Side-chain edits in a nanobody against a DUF6984 protein

The site on this DUF6984 domain-containing protein from Paraburkholderia poses a mixed chemical problem. Its strands carry acidic side chains among leucines and valines, while its loops offer aromatic rings and exposed backbone. A binder has to cover the greasy surfaces without stranding polar groups away from water. All complexes described here are models, and every binding outcome is a prediction drawn from them rather than a measurement.

The target sequence is: MDRELTDCEKSFIREVAARLDPEDGARLTHDLANAHAEPMLDDGSLILFHIDGYQRPQERGQHTYPYEGTLKDADGAVVDVLLLADPADRLFQLEFLRWGDGPLKKPDWTTLKIVHISDRGKF

The starting nanobody, our first running best, is: QLQLVESGGGLVQAGGSMRLSCAASGTIIKYRFGWHRQAPGKQRELVAKILDDSTWYDDSVKGRFTISRDNTKNTVYLQMNSLKVEDTAVYYCAAKNRLSWNPRYWGQGTQVTVSS

Here is the predicted structure of the unmutated complex.
Amino acid sequence: MDRELTDCEKSFIREVAARLDPEDGARLTHDLANAHAEPMLDDGSLILFHIDGYQRPQERGQHTYPYEGTLKDADGAVVDVLLLADPADRLFQLEFLRWGDGPLKKPDWTTLKIVHISDRGKF
Amino acid sequence: QLQLVESGGGLVQAGGSMRLSCAASGTIIKYRFGWHRQAPGKQRELVAKILDDSTWYDDSVKGRFTISRDNTKNTVYLQMNSLKVEDTAVYYCAAKNRLSWNPRYWGQGTQVTVSS
């Protein structure tokens, strides 16, 4: 069931967009403005974005943006926050990778820190 | 299935240094790695993580611990300097696929004891 993005989700994506090269940042900002969220898992750890008027390519090749988040879950477990693009570099998914045992509980967005990923692959 | 084996733990005096190793049974390129520790009566906590060349450290170990990886040896390291009694714990290596929540792998742990 689709929903609007939360303020915390929007803020994180804007933070990523601000750090990208201008063309990539502008595209992500535009996608964010036209996006709706579909939670794919009961614990909220995987969110698929739908962009108004956009038909995603069928080929595989999703990749991460070169900035991700680190935050604490409700019980203090560290969580990686990944933002993914589809093969056409369009906003695709938000994923929470919890380092603790069990499902995601409730991310504390006030503990968020943005981390640059020094990758030599995609982006 | 990726298997992880920690080594290098033991007894060390406060102020000393120790290097832990986490040997993987296969290529480590597609994984993110974390070193966790668990002191008696405490929850297991992540102290360092690495993905490619990007590292993160918990505030309690910043400047003292260094995580690194050697892809040719399929091994992840934790260099621990300026050790404190508070660093006494069982240290665990964990791996997660770089693009997916699952699968997740754990080693069996290695004891580090820091004496005053």

Numbering is sequential along each chain and follows no antibody scheme. Every edit is in the binder, whose variable loops are CDR1, CDR2 and CDR3, and each design is made from the running best and compared with it.

We begin with p.Lys96Arg in CDR3, where lysine hydrogen-bonds to the backbone of target Arg98 and rests against target Trp99. The variant is predicted to bind more strongly, and it becomes the running best. Arginine keeps both contacts and also reaches target Leu97. Its broad, flat guanidinium group may be better at combining hydrogen bonding with surface coverage.

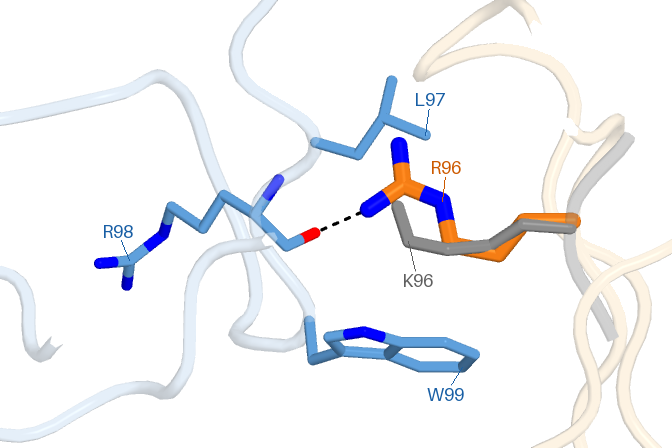
The p.Lys96Arg site, with the old side chain gray, the new one orange, and target Leu97, Arg98 and Trp99 blue. Throughout, dashed lines are the polar contacts of just the one model drawn; the text goes by what most predictions agree on, which may be fewer bonds.

Next, p.Arg96Gly removes the side chain that meets those target residues. The binder is now predicted to bind far less readily. No reliable pose emerges, so the explanation is an inference: glycine has nothing with which to replace arginine's packing or side-chain hydrogen bonding.

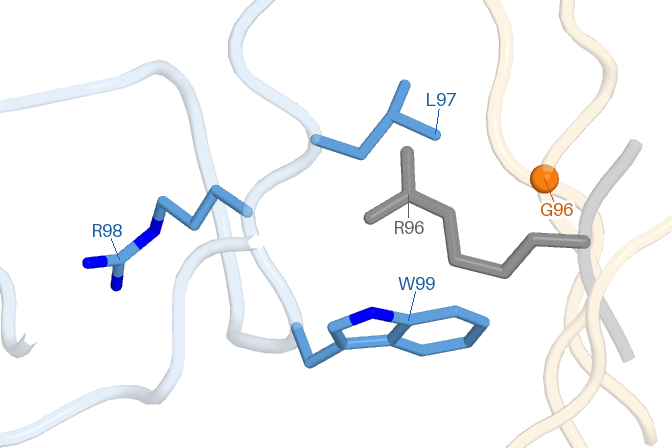
The p.Arg96Gly site beside target Leu97, Arg98 and Trp99.

Further along CDR3, p.Ser100Phe replaces a serine whose backbone hydrogen-bonds to target Glu95. The computed verdict is that binding holds about steady, and serine stays. Phenylalanine only grazes Glu95, suggesting that the large ring is tolerated but finds little to cover.

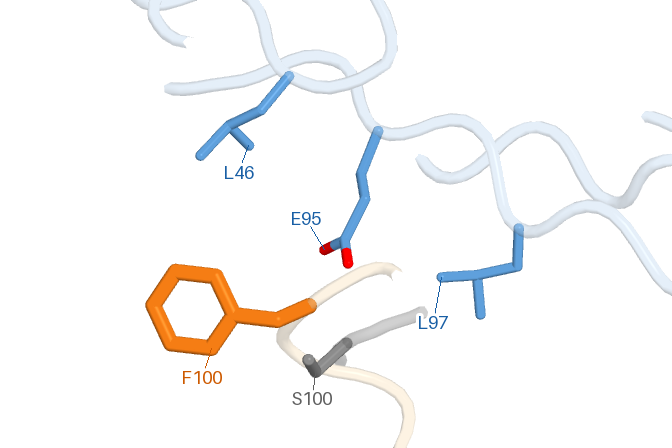
The p.Ser100Phe site with target Leu46, Glu95 and Leu97.

The edit p.Arg96Ser puts a small polar residue where arginine meets target Leu97, Arg98 and Trp99. Taken on its own, it appears in the model to disfavor binding heavily. The complex cannot be placed with confidence. Serine can donate a hydrogen bond, but is presumably too short to reach arginine's partners.

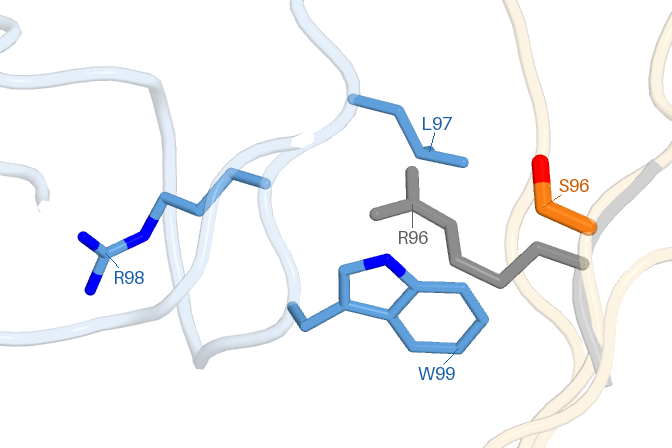
The p.Arg96Ser site near target Leu97, Arg98 and Trp99.

In CDR2, p.Ser54Leu replaces a serine that hydrogen-bonds to the backbone of target His116. The predicted call is a large reduction in binding. There is no dependable pose to inspect, but leucine lacks a hydroxyl and may be too bulky to sit so near the target's main chain.

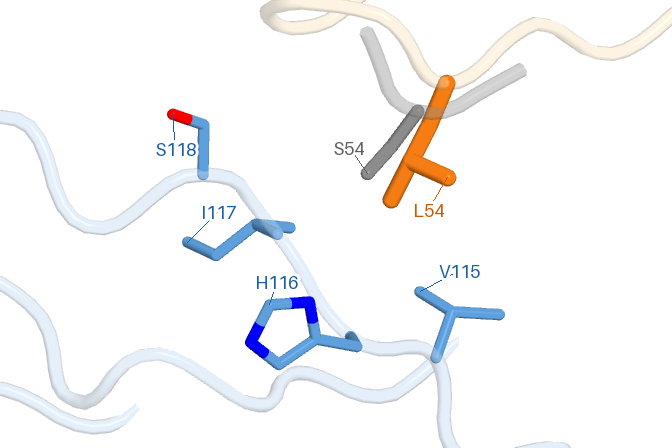
The p.Ser54Leu site along target Val115, His116, Ile117 and Ser118.

With p.Arg98Lys, a CDR3 arginine lying against target Gly121 gives way to another positive residue. What this produces is far weaker predicted binding. The binder's placement is uncertain, but charge alone seems insufficient here, and arginine's shape or reach may matter.

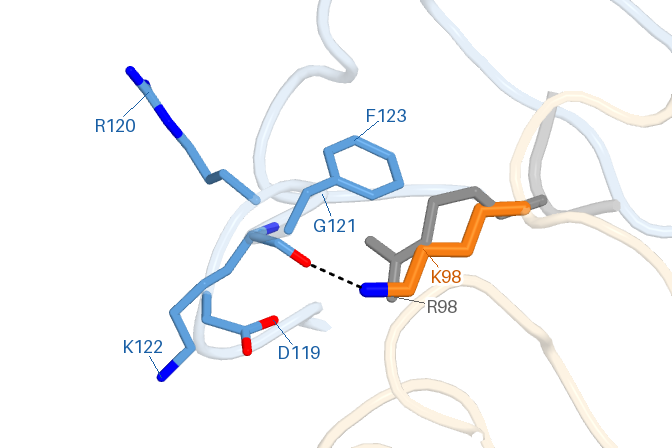
The p.Arg98Lys site with target Arg120, Gly121 and Phe123.

The edit p.Ser54Asp puts a carboxylate in place of the hydroxyl at the backbone of target His116. This variant is expected to bind less strongly. Aspartate instead contacts target Ile117 and hydrogen-bonds to the backbone and side chain of target Ser118. Elsewhere, binder His36 gains a bond to the backbone of target Trp99, while binder Leu99 leaves target Phe123. The new bonds may not repay the lost contacts and the cost of partly burying a charge.

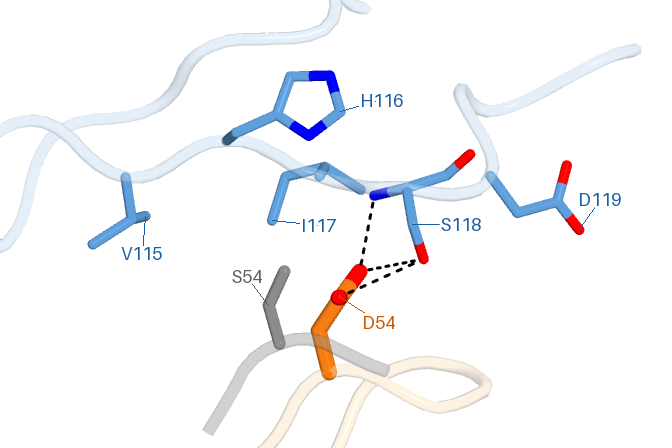
The p.Ser54Asp site beside target His116, Ile117 and Ser118.

In p.Ser100Gly, the serine whose backbone bonds to target Glu95 loses its side chain. The binder is now expected to bind far more readily, and this design becomes the running best. Glycine only brushes target Leu82, Glu95 and Leu97, while the backbone of binder Trp101 takes over the bond to Glu95. Since phenylalanine makes little difference here, the gain probably owes more to glycine's backbone freedom than to its size.

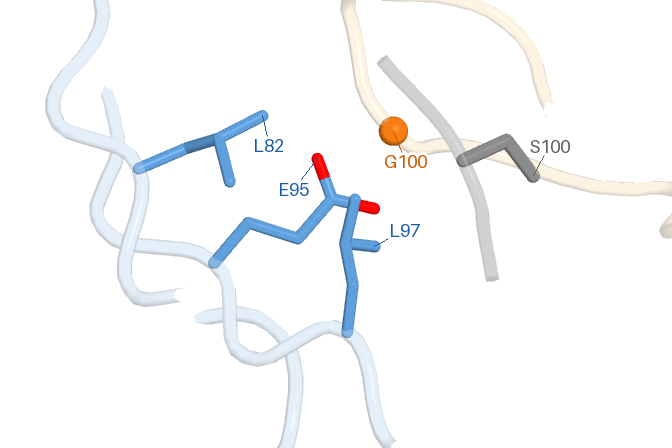
The p.Ser100Gly site with target Leu82, Glu95 and Leu97.

Next door, p.Leu99Val shortens a leucine that currently leans on target His63. The modelled verdict is much worsened binding. Valine contacts target Leu82 and Phe123, binder Arg32 gains packing against target Asp80, and the backbone of binder Gly100 bonds to target Glu95. These gains do not explain the decline, although valine's branching next to the backbone may constrain the loop.

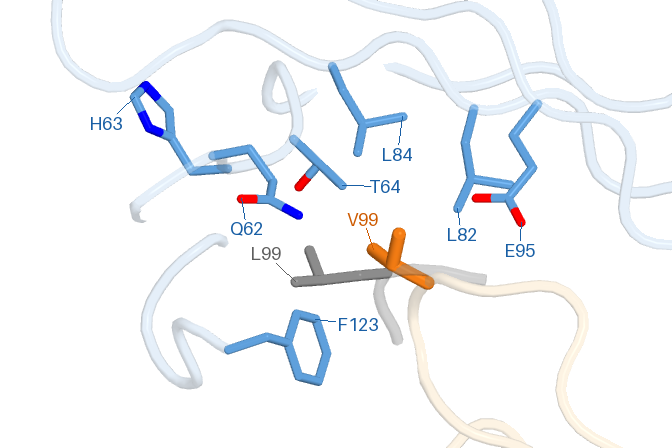
The p.Leu99Val site among target His63, Leu82, Glu95 and Phe123.

Back in CDR2, p.Asp53Asn neutralizes an aspartate that only skims target Ser118. By itself, the edit appears roughly neutral for predicted binding and is not kept. Asparagine has no consistent target contact, though binder Asp52 gains a hydrogen bond to Ser118. The charge at position 53 seems to matter little.

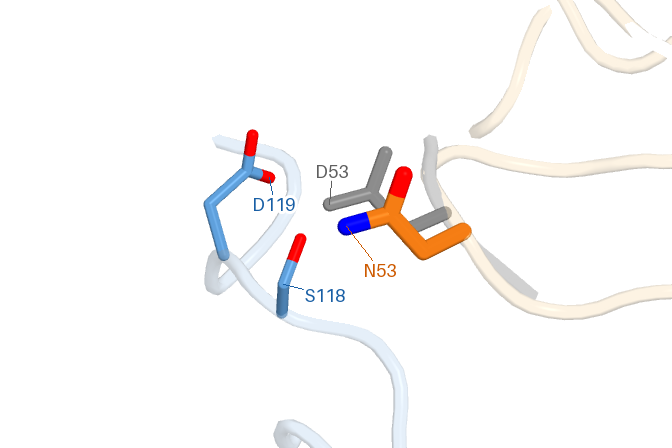
The p.Asp53Asn site near target Ser118 and Asp119.

The edit p.Gly100Pro replaces the glycine lightly touching target Leu82, Glu95 and Leu97. The prediction is that it sharply reduces binding. Proline sits against target Leu84 and Glu95, and binder Arg104 loses its bond to the backbone of target Trp99. Proline restricts the main chain and lacks an amide hydrogen, so the result fits a need for backbone freedom.

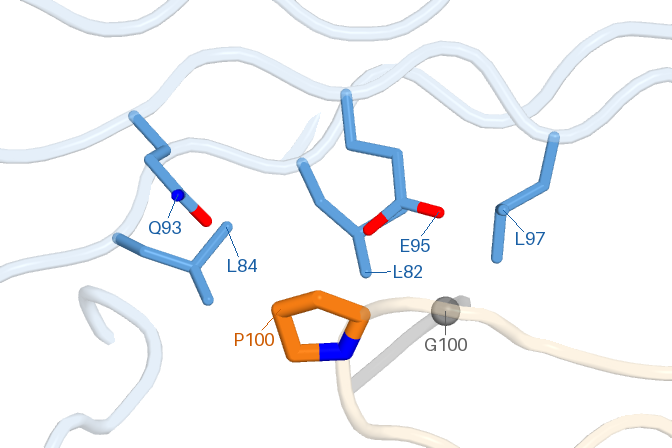
The p.Gly100Pro site with target Leu82, Leu84, Glu95 and Leu97.

Late in CDR3, p.Arg104Phe replaces an arginine that hydrogen-bonds to the backbone of target Arg98, Trp99 and Gly100, lies against Trp99, and forms a salt bridge with target Asp101. What results is essentially unaltered predicted binding, so arginine stays. Phenylalanine rests on target Arg98 and Trp99 without those polar bonds. Aromatic packing apparently compensates, perhaps because competition from water limits what the bonds are worth.

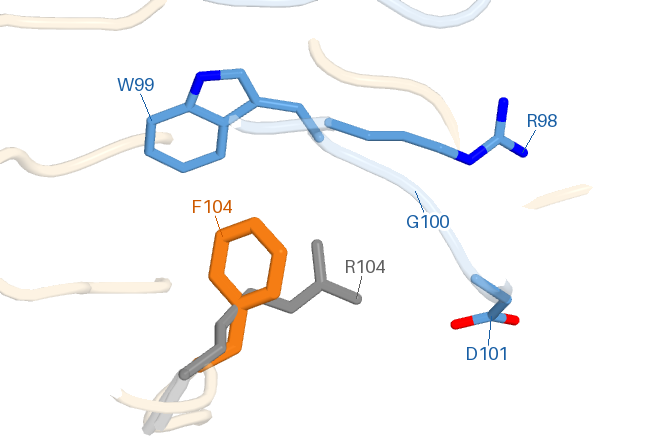
The p.Arg104Phe site beside target Arg98, Trp99, Gly100 and Asp101.

In CDR1, p.Gly34Glu adds an acidic side chain where glycine just reaches target Trp99. The variant is predicted to bind far less strongly. No convincing arrangement is found. Glutamate may crowd the tryptophan and bring a charge into a space that the binder's other residues shield from water.

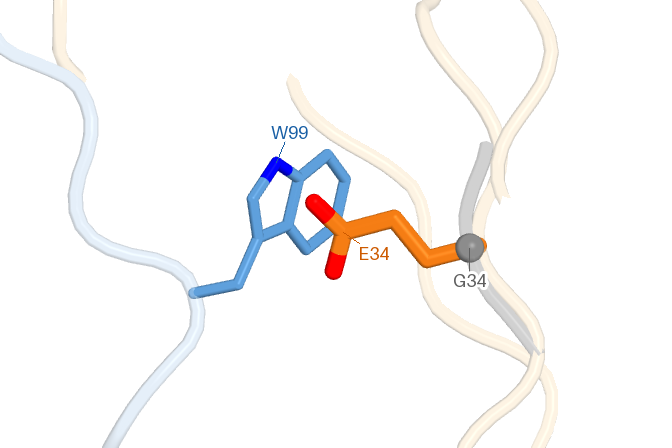
The p.Gly34Glu variant laid onto the earlier design's pose, beside target Trp99.

The CDR2 edit p.Leu51Phe enlarges a leucine nestled against target Ile117. The binder is now predicted to engage the target much less readily. Phenylalanine still meets Ile117, so the contacts do not explain the loss, although a rigid, flat ring may fit less comfortably.

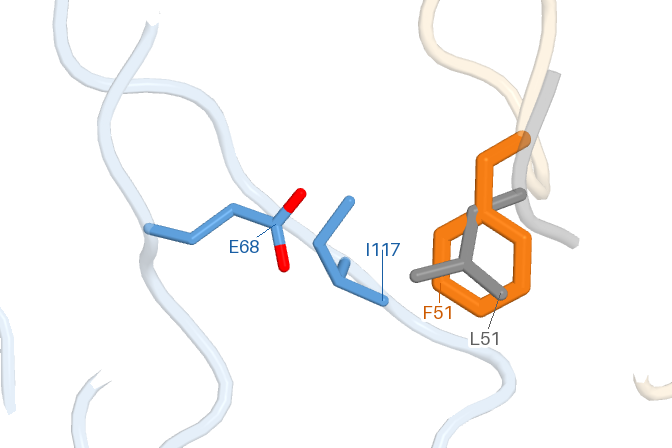
The p.Leu51Phe site with target Glu68 and Ile117.

With p.Arg98Trp, an indole ring replaces an arginine that now makes only glancing contact with target Thr64, Leu82 and Ile117. The computed verdict is that binding worsens greatly. Tryptophan lies against target Thr64, Arg120 and Phe123, so lack of contact is no explanation. Arginine may support the loop's shape in a way that target contacts do not reveal.

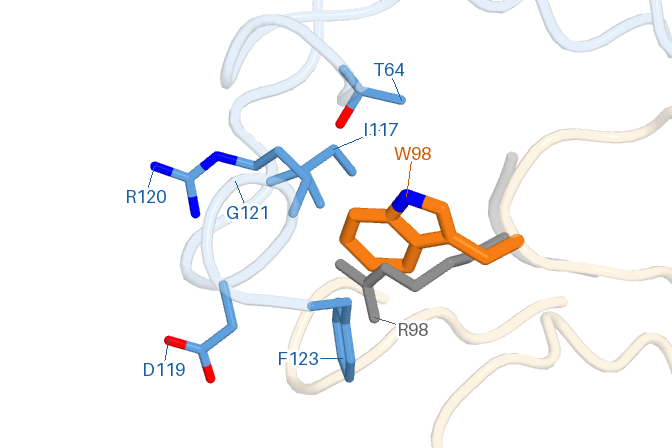
The p.Arg98Trp site among target Thr64, Ile117, Arg120 and Phe123.

The edit p.Arg104Trp exchanges the arginine that bonds to the target's backbone from Arg98 to Gly100, touches Trp99 and pairs with Asp101. Taken alone, it appears to favor binding in the model and gives the new running best. Tryptophan covers target Arg98 and Trp99 while hydrogen-bonding to the backbone of target Arg98 and Gly100. Unlike phenylalanine, it offers a hydrogen-bond donor as well as a ring. That may outweigh the losses elsewhere: binder Lys49 loses packing with target Asp80, and binder Arg96 loses its contact with target Leu97 and its bond to target Arg98.

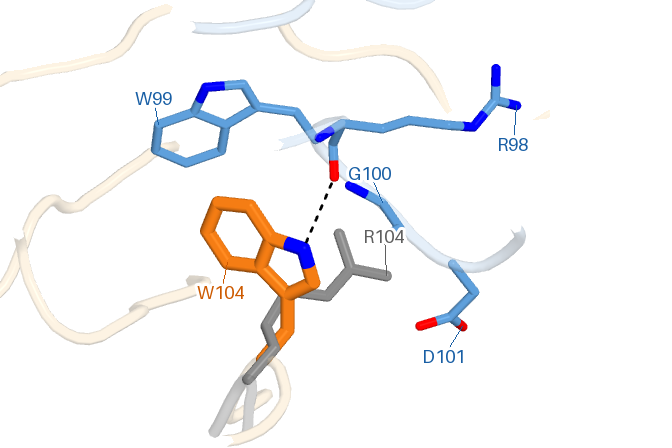
The p.Arg104Trp site beside target Arg98, Trp99, Gly100 and Asp101.

In p.Leu99Ile, an isomer replaces the leucine now resting on target Thr64 and Phe123. The predicted call is reduced binding. Isoleucine turns to target Leu82 and Leu84, the backbone of binder Gly100 bonds to target Glu95, and binder Lys49 leaves target Val78. Like valine, isoleucine branches next to the backbone, which may push the loop into a less favorable position.

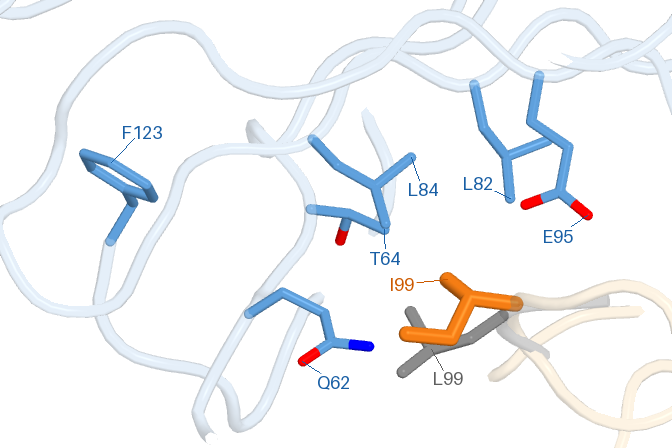
The p.Leu99Ile site among target Thr64, Leu82, Leu84 and Phe123.

The edit p.Arg98Leu puts a nonpolar residue where arginine now contacts target Phe123. What it produces is much weaker predicted binding. Leucine meets target Arg120 instead, and the backbone of binder Gly100 again bonds to target Glu95. Together with lysine and tryptophan, this suggests a specific need for the guanidinium group, though the contacts do not show why.

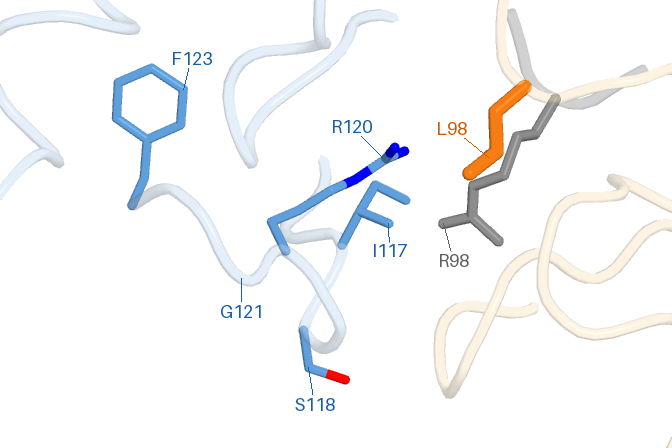
The p.Arg98Leu site with target Arg120, Gly121 and Phe123.

The best design overall carries p.Lys96Arg, p.Ser100Gly and p.Arg104Trp. It is predicted to bind far better than the start, with a confidently modelled interface.

Its sequence is: QLQLVESGGGLVQAGGSMRLSCAASGTIIKYRFGWHRQAPGKQRELVAKILDDSTWYDDSVKGRFTISRDNTKNTVYLQMNSLKVEDTAVYYCAARNRLGWNPWYWGQGTQVTVSS

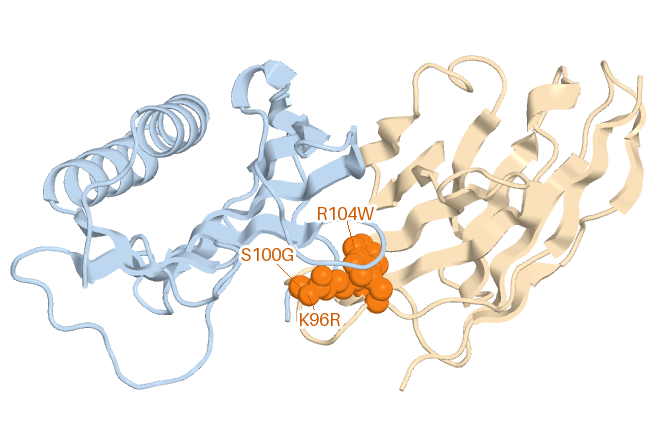
The whole final complex, with the target pale blue, the binder pale orange, and side chains that differ from the start as orange spheres.

The predictions favor a binder that surrounds target Trp99 and answers the nearby acids. Binder Arg32, His36, Leu46, Lys49 and Trp104 all contact that tryptophan. Arg32 also forms salt bridges with target Glu68 and Asp80, Lys49 pairs with Asp80, and binder Leu46 and Trp56 cover target Val78. Of these positions only 104 is varied, so the others' roles rest on modelled contacts alone.

In the binder's CDR3, the predictions favor arginine at 96 and 98, leucine at 99, flexible glycine at 100, and an aromatic hydrogen-bond donor at 104. Elsewhere they favor glycine at 34, leucine at 51 against target Ile117, and small, neutral serine at 54. They argue against short side chains at 96, even a like-charged substitute at 98, branching near the backbone at 99, proline at 100, glutamate at 34, phenylalanine at 51, and leucine or aspartate at 54. Added contacts alone are a poor guide to predicted binding here, and side-chain shape and backbone freedom seem to count for as much.